The binder covers a patch of strands and loops on a Bacillota serine acetyltransferase, where valines and isoleucines lie among charged side chains. The starting design, a helical minibinder of 84 residues, sets helices 2 and 3 against this patch and helix 4 against the target's N-terminal segment. Every structure and outcome here comes from computational prediction, and nothing has been measured in the lab.

Target: MLLKVEKLVKMYKIPILGGGGAKELNYLLGVDIPRCVVIGKNVMFPHNSIGTVIHDNTVIEDNVKIYQNVTLGRADVYKSSKDANTEFKGFHIKEGACICAGAKLICKKGTLVVGKNAVVGANAVLLNSIGDNEIWSGVPAKFIGMRDRVELDIEGENEIT

Starting binder: SREKIEMVERILSLVRNGEYDALKRYLKEIIAEMDRRIDEGEGAIRANGAMYLVSKRLLEYLREGDYEELEDIAEIYLEMLKAQ

Predicted structure:
């Protein structure tokens, strides 16, 4: 289906188009980000997020980094679909959060929330929501500290308040 | 959904009528309510997430005085909502 160039350019300004328009390219690169994932602006996928799989019920806010080999998934993947827990809602990755390489975010029920500017350490297995500015790591992930404040990006986070 | 269509129609009315202070307050209300629904697991997370992020973007355009872009994005989003 052919769309007018003007409409296509405007559609790129809408956050919810980021995943959907690139589905086939993502498949070729070994990345599975469903087109229905809601993605904010300036979301970074370092190393093209090779091996990253994100559940389609995910909201990713602005300035989030999601590295390679990350999984956002349900806790009941070993069950048949008829036995699956219906209380699962999704993932909410808030502004400025960093999901480091190999991290596994596994949600049993409700929404698993990663707070603003929170960090999930490399290869961590996160089973519960975490608060703003919190750093969690390990298997299973444990709280290991706080960030003092959002580290400033020289490209302009201080310019836009 | 019907609720979200009505929200965007109200946004469009406010920007077209130049009611920018009212639009700013309304967008902030939407953002807060959508954030709450997402985190509490109320309703459809993708639909609430989309409204949440679009509203944040519209508020940015409003603060920058870019009313034409605000209206364009809202119209496209309204089209998408009606096509569902």
């Amino acid at each position: 289906m052919l769309l007018k160039v003007e409409k296509l350019v405007k559609m790129y300004k809408i956050p919810i188009l980021g995943g959907g328009g690139a589905k086939e390219l993502n498949y070729l690169l070994g990345v599975d980000i469903p087109r229905c994932v809601v993605i904010g602006k300036n979301v970074m996928f370092p190393h093209n997020s090779i091996g990253t799989v994100i559940h389609d019920n995910t909201v990713i806010e602005d300035n989030v980094k999601i590295y390679q080999n990350v999984t956002l998934g349900r806790a009941d993947v070993y069950k048949s679909s008829k036995d699956a827990n219906t209380e699962f809602k999704g993932f909410h990755i808030k502004e400025g959060a960093c999901i480091c390489a190999g991290a596994k975010l596994i949600c049993k029920k409700g929404t698993l929330v990663v707070g603003k500017n929170a960090v999930v350490g490399a290869n961590a297995v996160l089973l519960n929501s975490i608060g703003d500015n919190e750093i969690w790591s390990g298997v299973p992930a444990k709280f290991i500290g706080m960030r003092d404040r959002v580290e400033l990006d020289i490209e302009g986070e201080n310019e836009i308040t | 959904s019907r609720e979200k269509i009505e929200m965007v129609e109200r946004i469009l009315s406010l920007v077209r009528n130049g009611e920018y202070d009212a639009l700013k307050r309304y967008l902030k209300e939407i953002i807060a309510e959508m954030d709450r629904r997402i985190d509490e697991g109320e309703g459809a997370i993708r639909a609430n997430g989309a409204m949440y992020l679009v509203s944040k973007r519209l508020l940015e355009y409003l603060r920058e005085g870019d009313y034409e872009e605000l209206e364009d994005i809202a119209e496209i989003y309204l089209e998408m909502l009606k096509a569902q």

Each round edits the incumbent, meaning the best binder so far, and is judged against it.

## Round 1: R46Y/L53V

Both edits fall in the binder's helix 3. R46 forms a salt bridge with target D56 and a hydrogen bond with N57, while L53 rests against target P15, V38, I39, V59 and E61. Predicted affinity decreases sharply, and the variant cannot be placed reliably on the target. Valine's shorter reach or tyrosine's rigid bulk could be responsible, but the pair cannot be separated.

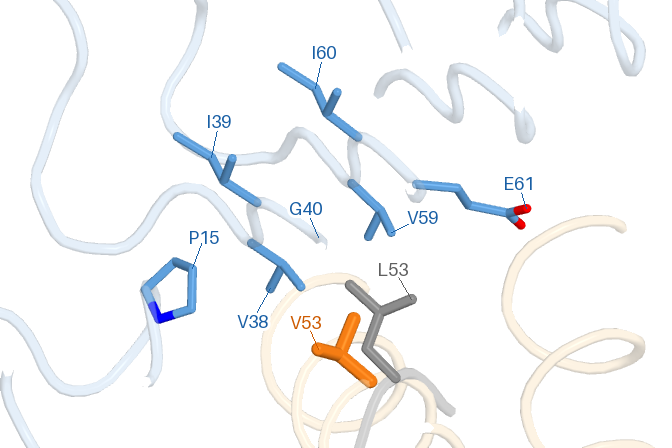
L53V near target V38, I39, V59 and E61, with the old side chain gray, the new one orange and target residues blue. Only one of the repeated predictions is pictured each time, with dashes for its possible hydrogen bonds; a bond that most other predictions lack is treated as absent in the text.

## Round 2: G41K/I73F

G41, in a binder loop, grazes target K89 and T111, and I73 in helix 4 lies against target K13 and I14. The pair is predicted to impair binding severely. No dependable binding mode emerges, so any reason is a guess: lysine may restrict the loop or repel K89, and phenylalanine may fit poorly.

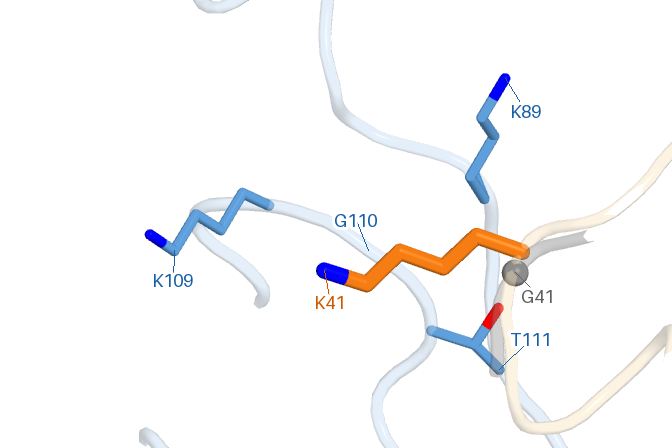
G41K beside target K89, K109, G110 and T111.

## Round 3: G49N/E69I

Binder G49 in helix 3 sits just within reach of target V38 and V59, and E69 in helix 4 pairs with target K13. This variant scores far below the incumbent, and its position on the target is uncertain. Asparagine may crowd the valines, while isoleucine cannot form the salt bridge. Either could contribute.

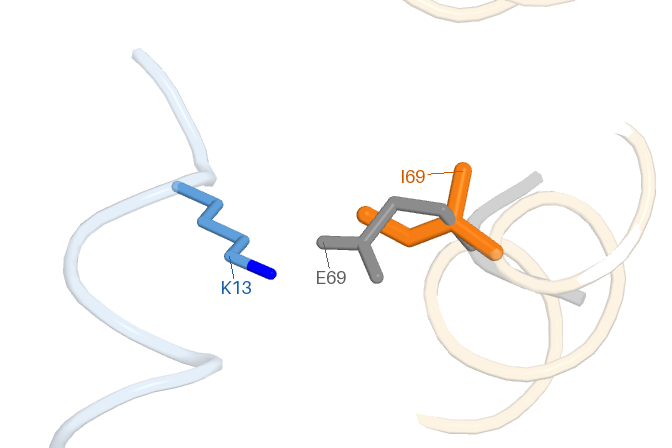
E69I and target K13, with the variant overlaid on the earlier design's pose.

## Round 4: D21S

D21 in the binder's helix 2 has no lasting contact with the target. Predicted affinity is essentially unchanged. Serine makes no lasting contact either, as fits a position away from the interface. The starting design remains the incumbent.

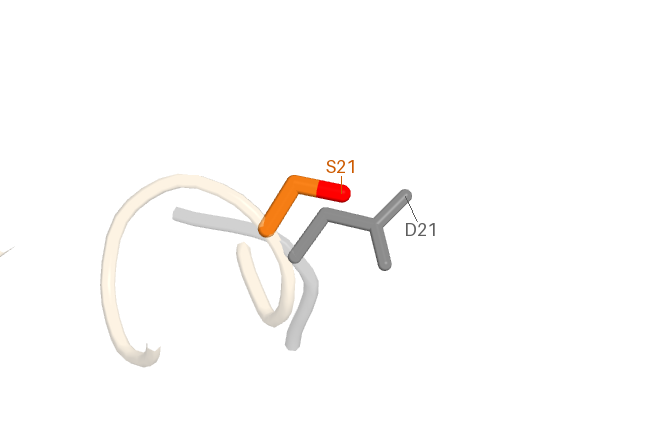
D21S, with no target residue close enough to draw.

## Round 5: R46N/A50S

In helix 3, R46 engages target D56 and N57, and A50, one turn along, brushes target V38. The variant is expected to be a much weaker binder, and the prediction settles on no trustworthy pose. Both a shortened side chain at 46 and a hydroxyl beside a hydrophobic valine are plausible causes.

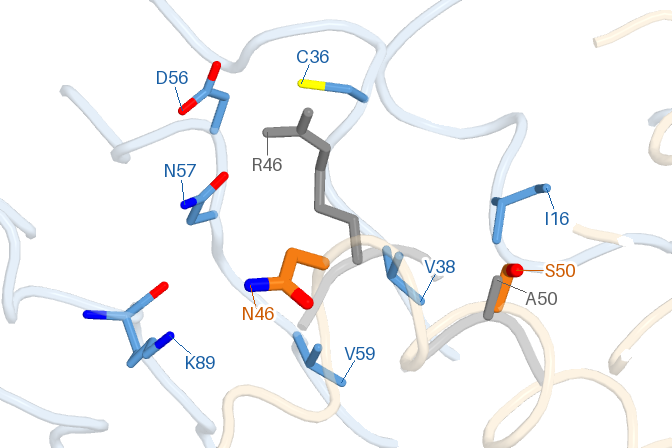
R46N/A50S near target V38, D56 and N57, with the variant overlaid on the earlier design's pose.

## Round 6: R46N

Here the binder arginine that contacts target D56 and N57 is changed alone. The variant scores about level with the incumbent and is not kept. N46 hydrogen-bonds to the backbone of target C36 and D56, perhaps making up for the salt bridge, while binder L53 loses touch with target I39. This points to A50S, alone or combined with R46N, as the trouble in round 5.

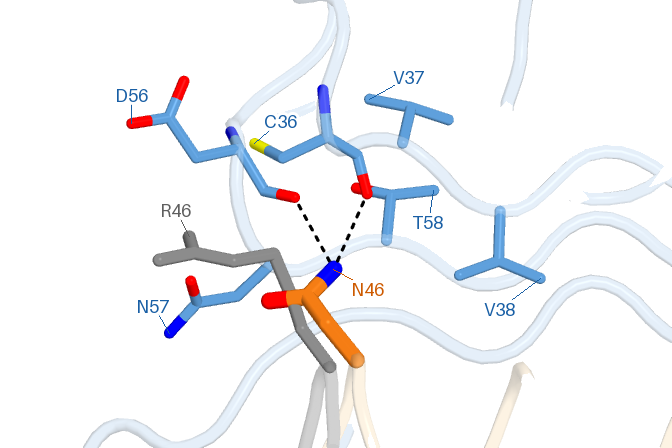
R46N among target C36, V38, D56 and N57.

## Round 7: G49F

Binder G49 makes only glancing contact with target V38 and V59. Phenylalanine here is predicted to impair binding badly, leaving no convincing pose. Since this is a lone edit, the position itself is implicated. Helix 3 probably passes too close to the target to admit a larger side chain, which would also fit G49N in round 3.

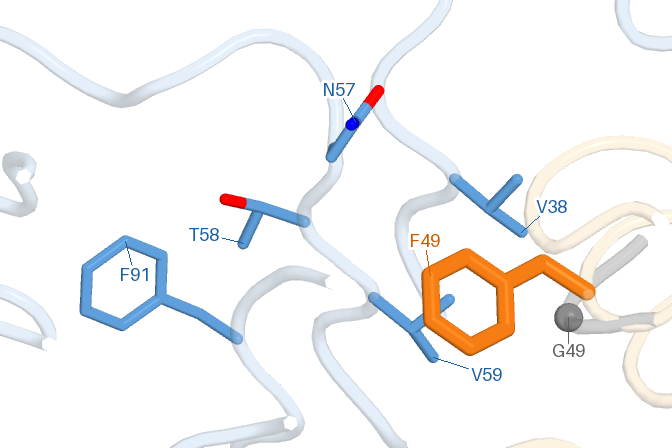
G49F facing target V38, N57, V59 and F91.

## Round 8: G41Y/L53F

The binder's loop residue G41 skims target K89 and T111, and L53 nestles against the patch around target V38 and V59. Predicted affinity decreases steeply, and the complex is too uncertain to read contacts from. Either ring might be a poor fit. With rounds 1 and 2, this hints that both positions are particular about shape, though neither has been edited alone.

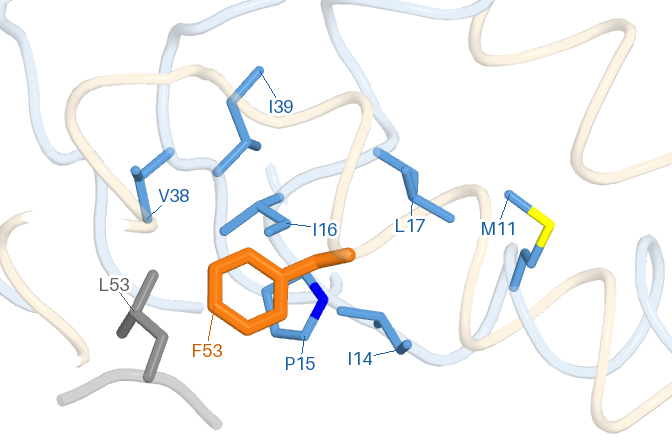
L53F near target I14, P15, V38 and I39, with the variant overlaid on the earlier design's pose.

## Round 9: A50M/Y52F

In helix 3, A50 lightly touches target V38, and Y52 both leans on target E61 and hydrogen-bonds to it. The variant is expected to be a stronger binder and becomes the incumbent. M50 reaches target I16, and F52 stays against E61 without the hydrogen bond. Added hydrophobic contact from methionine is a reasonable explanation, and would fit the result with serine, but the two edits share the credit.

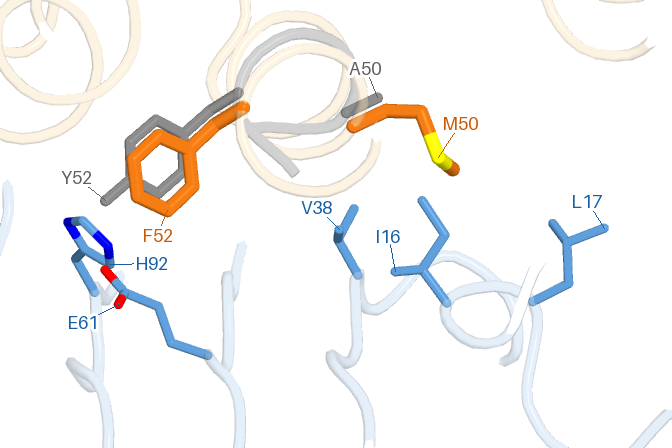
A50M/Y52F with target I16, V38, E61 and H92.

## Round 10: E69A

In the new incumbent, binder E69 no longer holds its salt bridge to target K13 or any other stable contact. Alanine makes no appreciable difference to predicted affinity and is not carried forward. A69 just grazes target K10, so there seems to be little to gain or lose here.

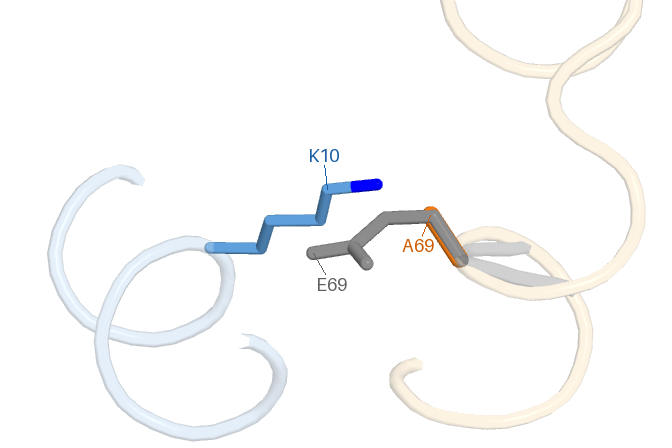
E69A near target K10, with the old binder overlaid on the new pose.

## Round 11: D35A/E79Y

D35 in the binder's helix 2 forms a salt bridge with target K94, though it also sits near the like-charged target E61. E79 in helix 4 now has no persistent partner. Together the edits score far below the incumbent. A35 loses contact with the target, Y79 settles against target M1 and L3, and binder D72 gains a salt bridge to target K7. Losing the bridge to K94 is the likelier cause, although the tyrosine may also favor a poorer arrangement.

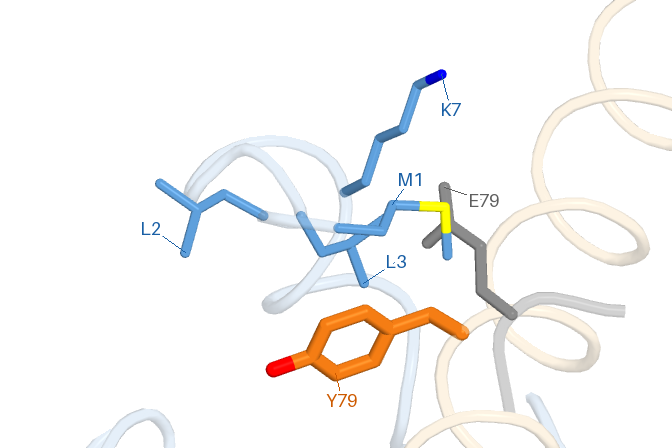
E79Y beside target M1, L2, L3 and K7.

## Round 12: R46L/I73F

Binder R46 now lies against target C36 and hydrogen-bonds to N57, while I73 contacts target K13 and I14. Predicted affinity decreases. L46 touches target C36, V38 and N57 but cannot supply the side-chain hydrogen bond, and F73 finds no steady partner. Since asparagine was tolerated at 46, that position may prefer a hydrogen-bonding group, though the lost packing at 73 could matter too.

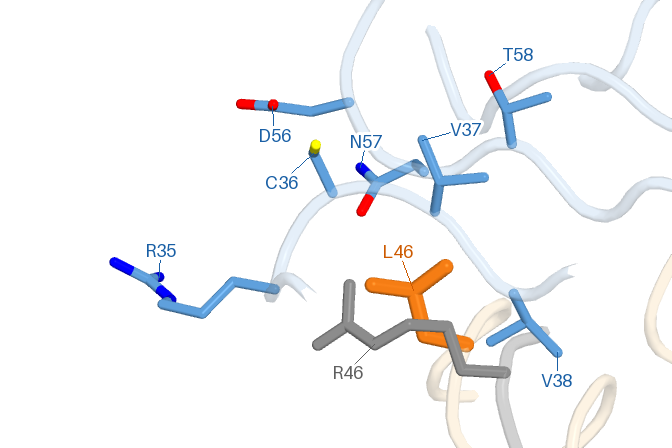
R46L among target C36, V38, D56 and N57.

## Round 13: R57F/I73T

R57 in the binder's helix 3 bridges to target D62 and runs alongside the like-charged K41, and I73 rests on target K13 and I14. The result is expected to be a far weaker binder. F57 keeps the contact with K41 but gives up the salt bridge, and T73 only brushes I14. The bridge may be worth more than any relief from charge repulsion, but both positions lose something.

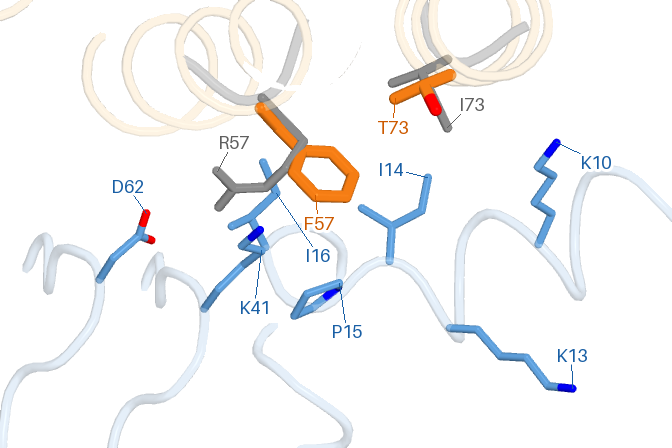
R57F/I73T with target K13, I14, K41 and D62.

## Round 14: I76E

I76 in the binder's helix 4 has only marginal contact with target K10 and M11 in the incumbent. Predicted affinity increases substantially, and this variant becomes the incumbent. E76 itself makes no stable target contact. Instead the binder shifts, bringing its R46 against target V38 and taking its I73 off target I14. The contacts do not really explain the gain, though a charge on this face of helix 4 may favor a better seating of helix 3.

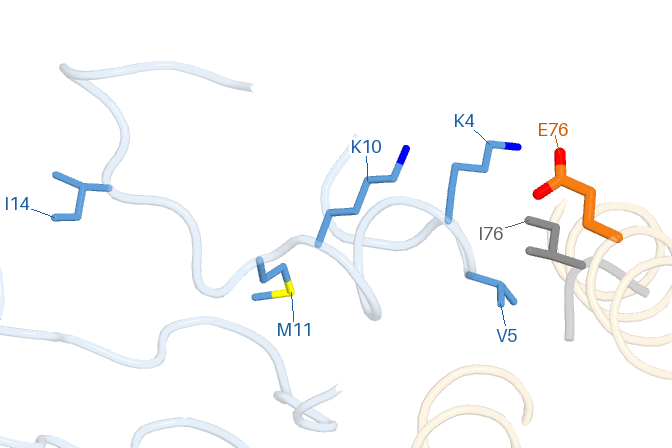
I76E near target K10, M11 and I14.

## Round 15: I38M/R63E

I38 in the binder's helix 2 lies on target H92 and makes a backbone hydrogen bond with target T111. R63 in helix 3 has a faint contact with target E157. The pair is predicted to improve binding, and both edits are kept.

M38 retains both interactions and also reaches target V59, while E63 has no regular partner. The pose moves again: binder R46 gains a hydrogen bond to the backbone of target D56, and binder L53 and K56 let go of target E61. Methionine's longer, flexible chain plausibly fills the space better, but an effect of the charge reversal cannot be excluded.

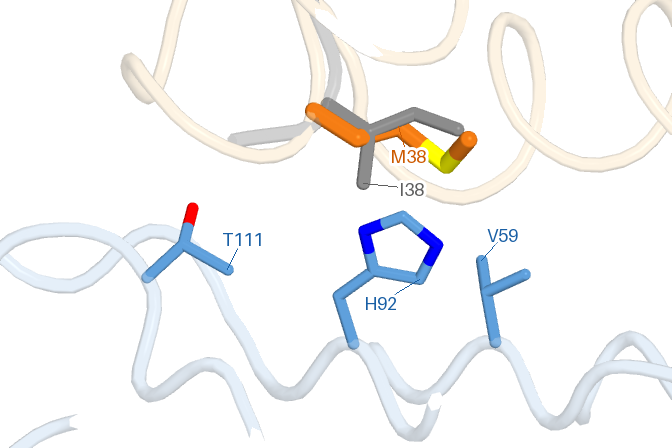
I38M with target V59, H92 and T111.

## Round 16: I45E/I73L

I45 in the binder's helix 3 sits against target N57 and G90, and I73 is now clear of the target. This variant scores below the incumbent. E45 merely grazes target V59, and L73 stays out of contact. The binder shifts so that its A44 meets target K89, G90 and F91, while its R46 loses the hydrogen bonds to target D56 and N57. Putting a charge in place of the packed isoleucine is the more probable cause, although it is not tested alone.

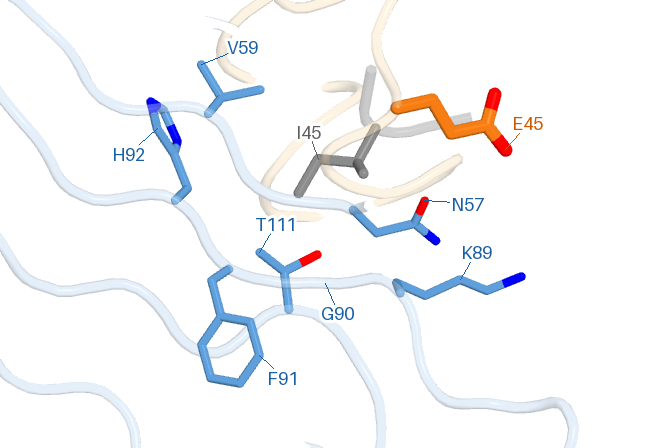
I45E near target N57, V59, G90 and F91.

## The resulting design

The best design overall comes from round 15 and carries I38M/A50M/Y52F/R63E/I76E. It is expected to be a much stronger binder than the starting design, and its interface is predicted with confidence.

Final binder: SREKIEMVERILSLVRNGEYDALKRYLKEIIAEMDRRMDEGEGAIRANGMMFLVSKRLLEYLEEGDYEELEDIAEEYLEMLKAQ

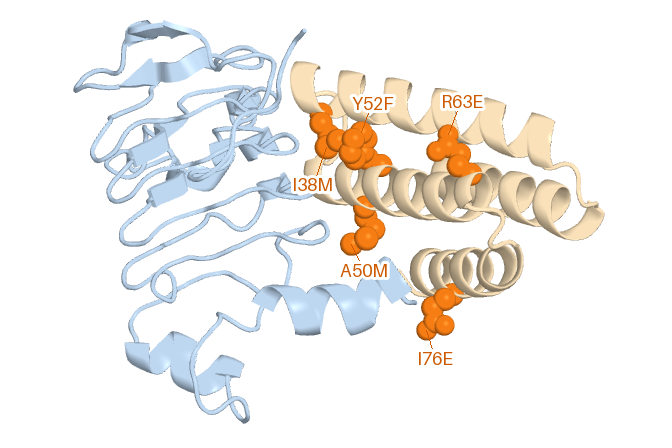
The final complex, with the target pale blue, the binder pale orange and side chains that differ from the start as orange spheres.

## What this target wants

The predictions favor an interface carried by helices 2 and 3, with hydrophobic side chains at its center. Binder M38 covers target V59 and H92, I45 meets N57 and G90, M50 and L53 both end up on V38, and F52 rests on E61. Position 49 appears to need glycine's small size, and position 46 seems best with a side chain that can hydrogen-bond near target D56 and N57.

Around that center, the favored design matches the target's charges. Binder D35 and D39 pair with target K94, and D39 also hydrogen-bonds to H92. Binder K56 pairs with target D62 and E95, R57 with D62, and E60 with K41. Helix 4 ends up with no steady contacts, and glutamate is favored over isoleucine at its position 76.

The clearest thing to avoid is bulk at binder position 49. On the weaker evidence of paired edits, the predictions also disfavor replacing G41 or L53, placing serine at 50 or a charge at 45, and removing the salt bridges made by D35 and R57.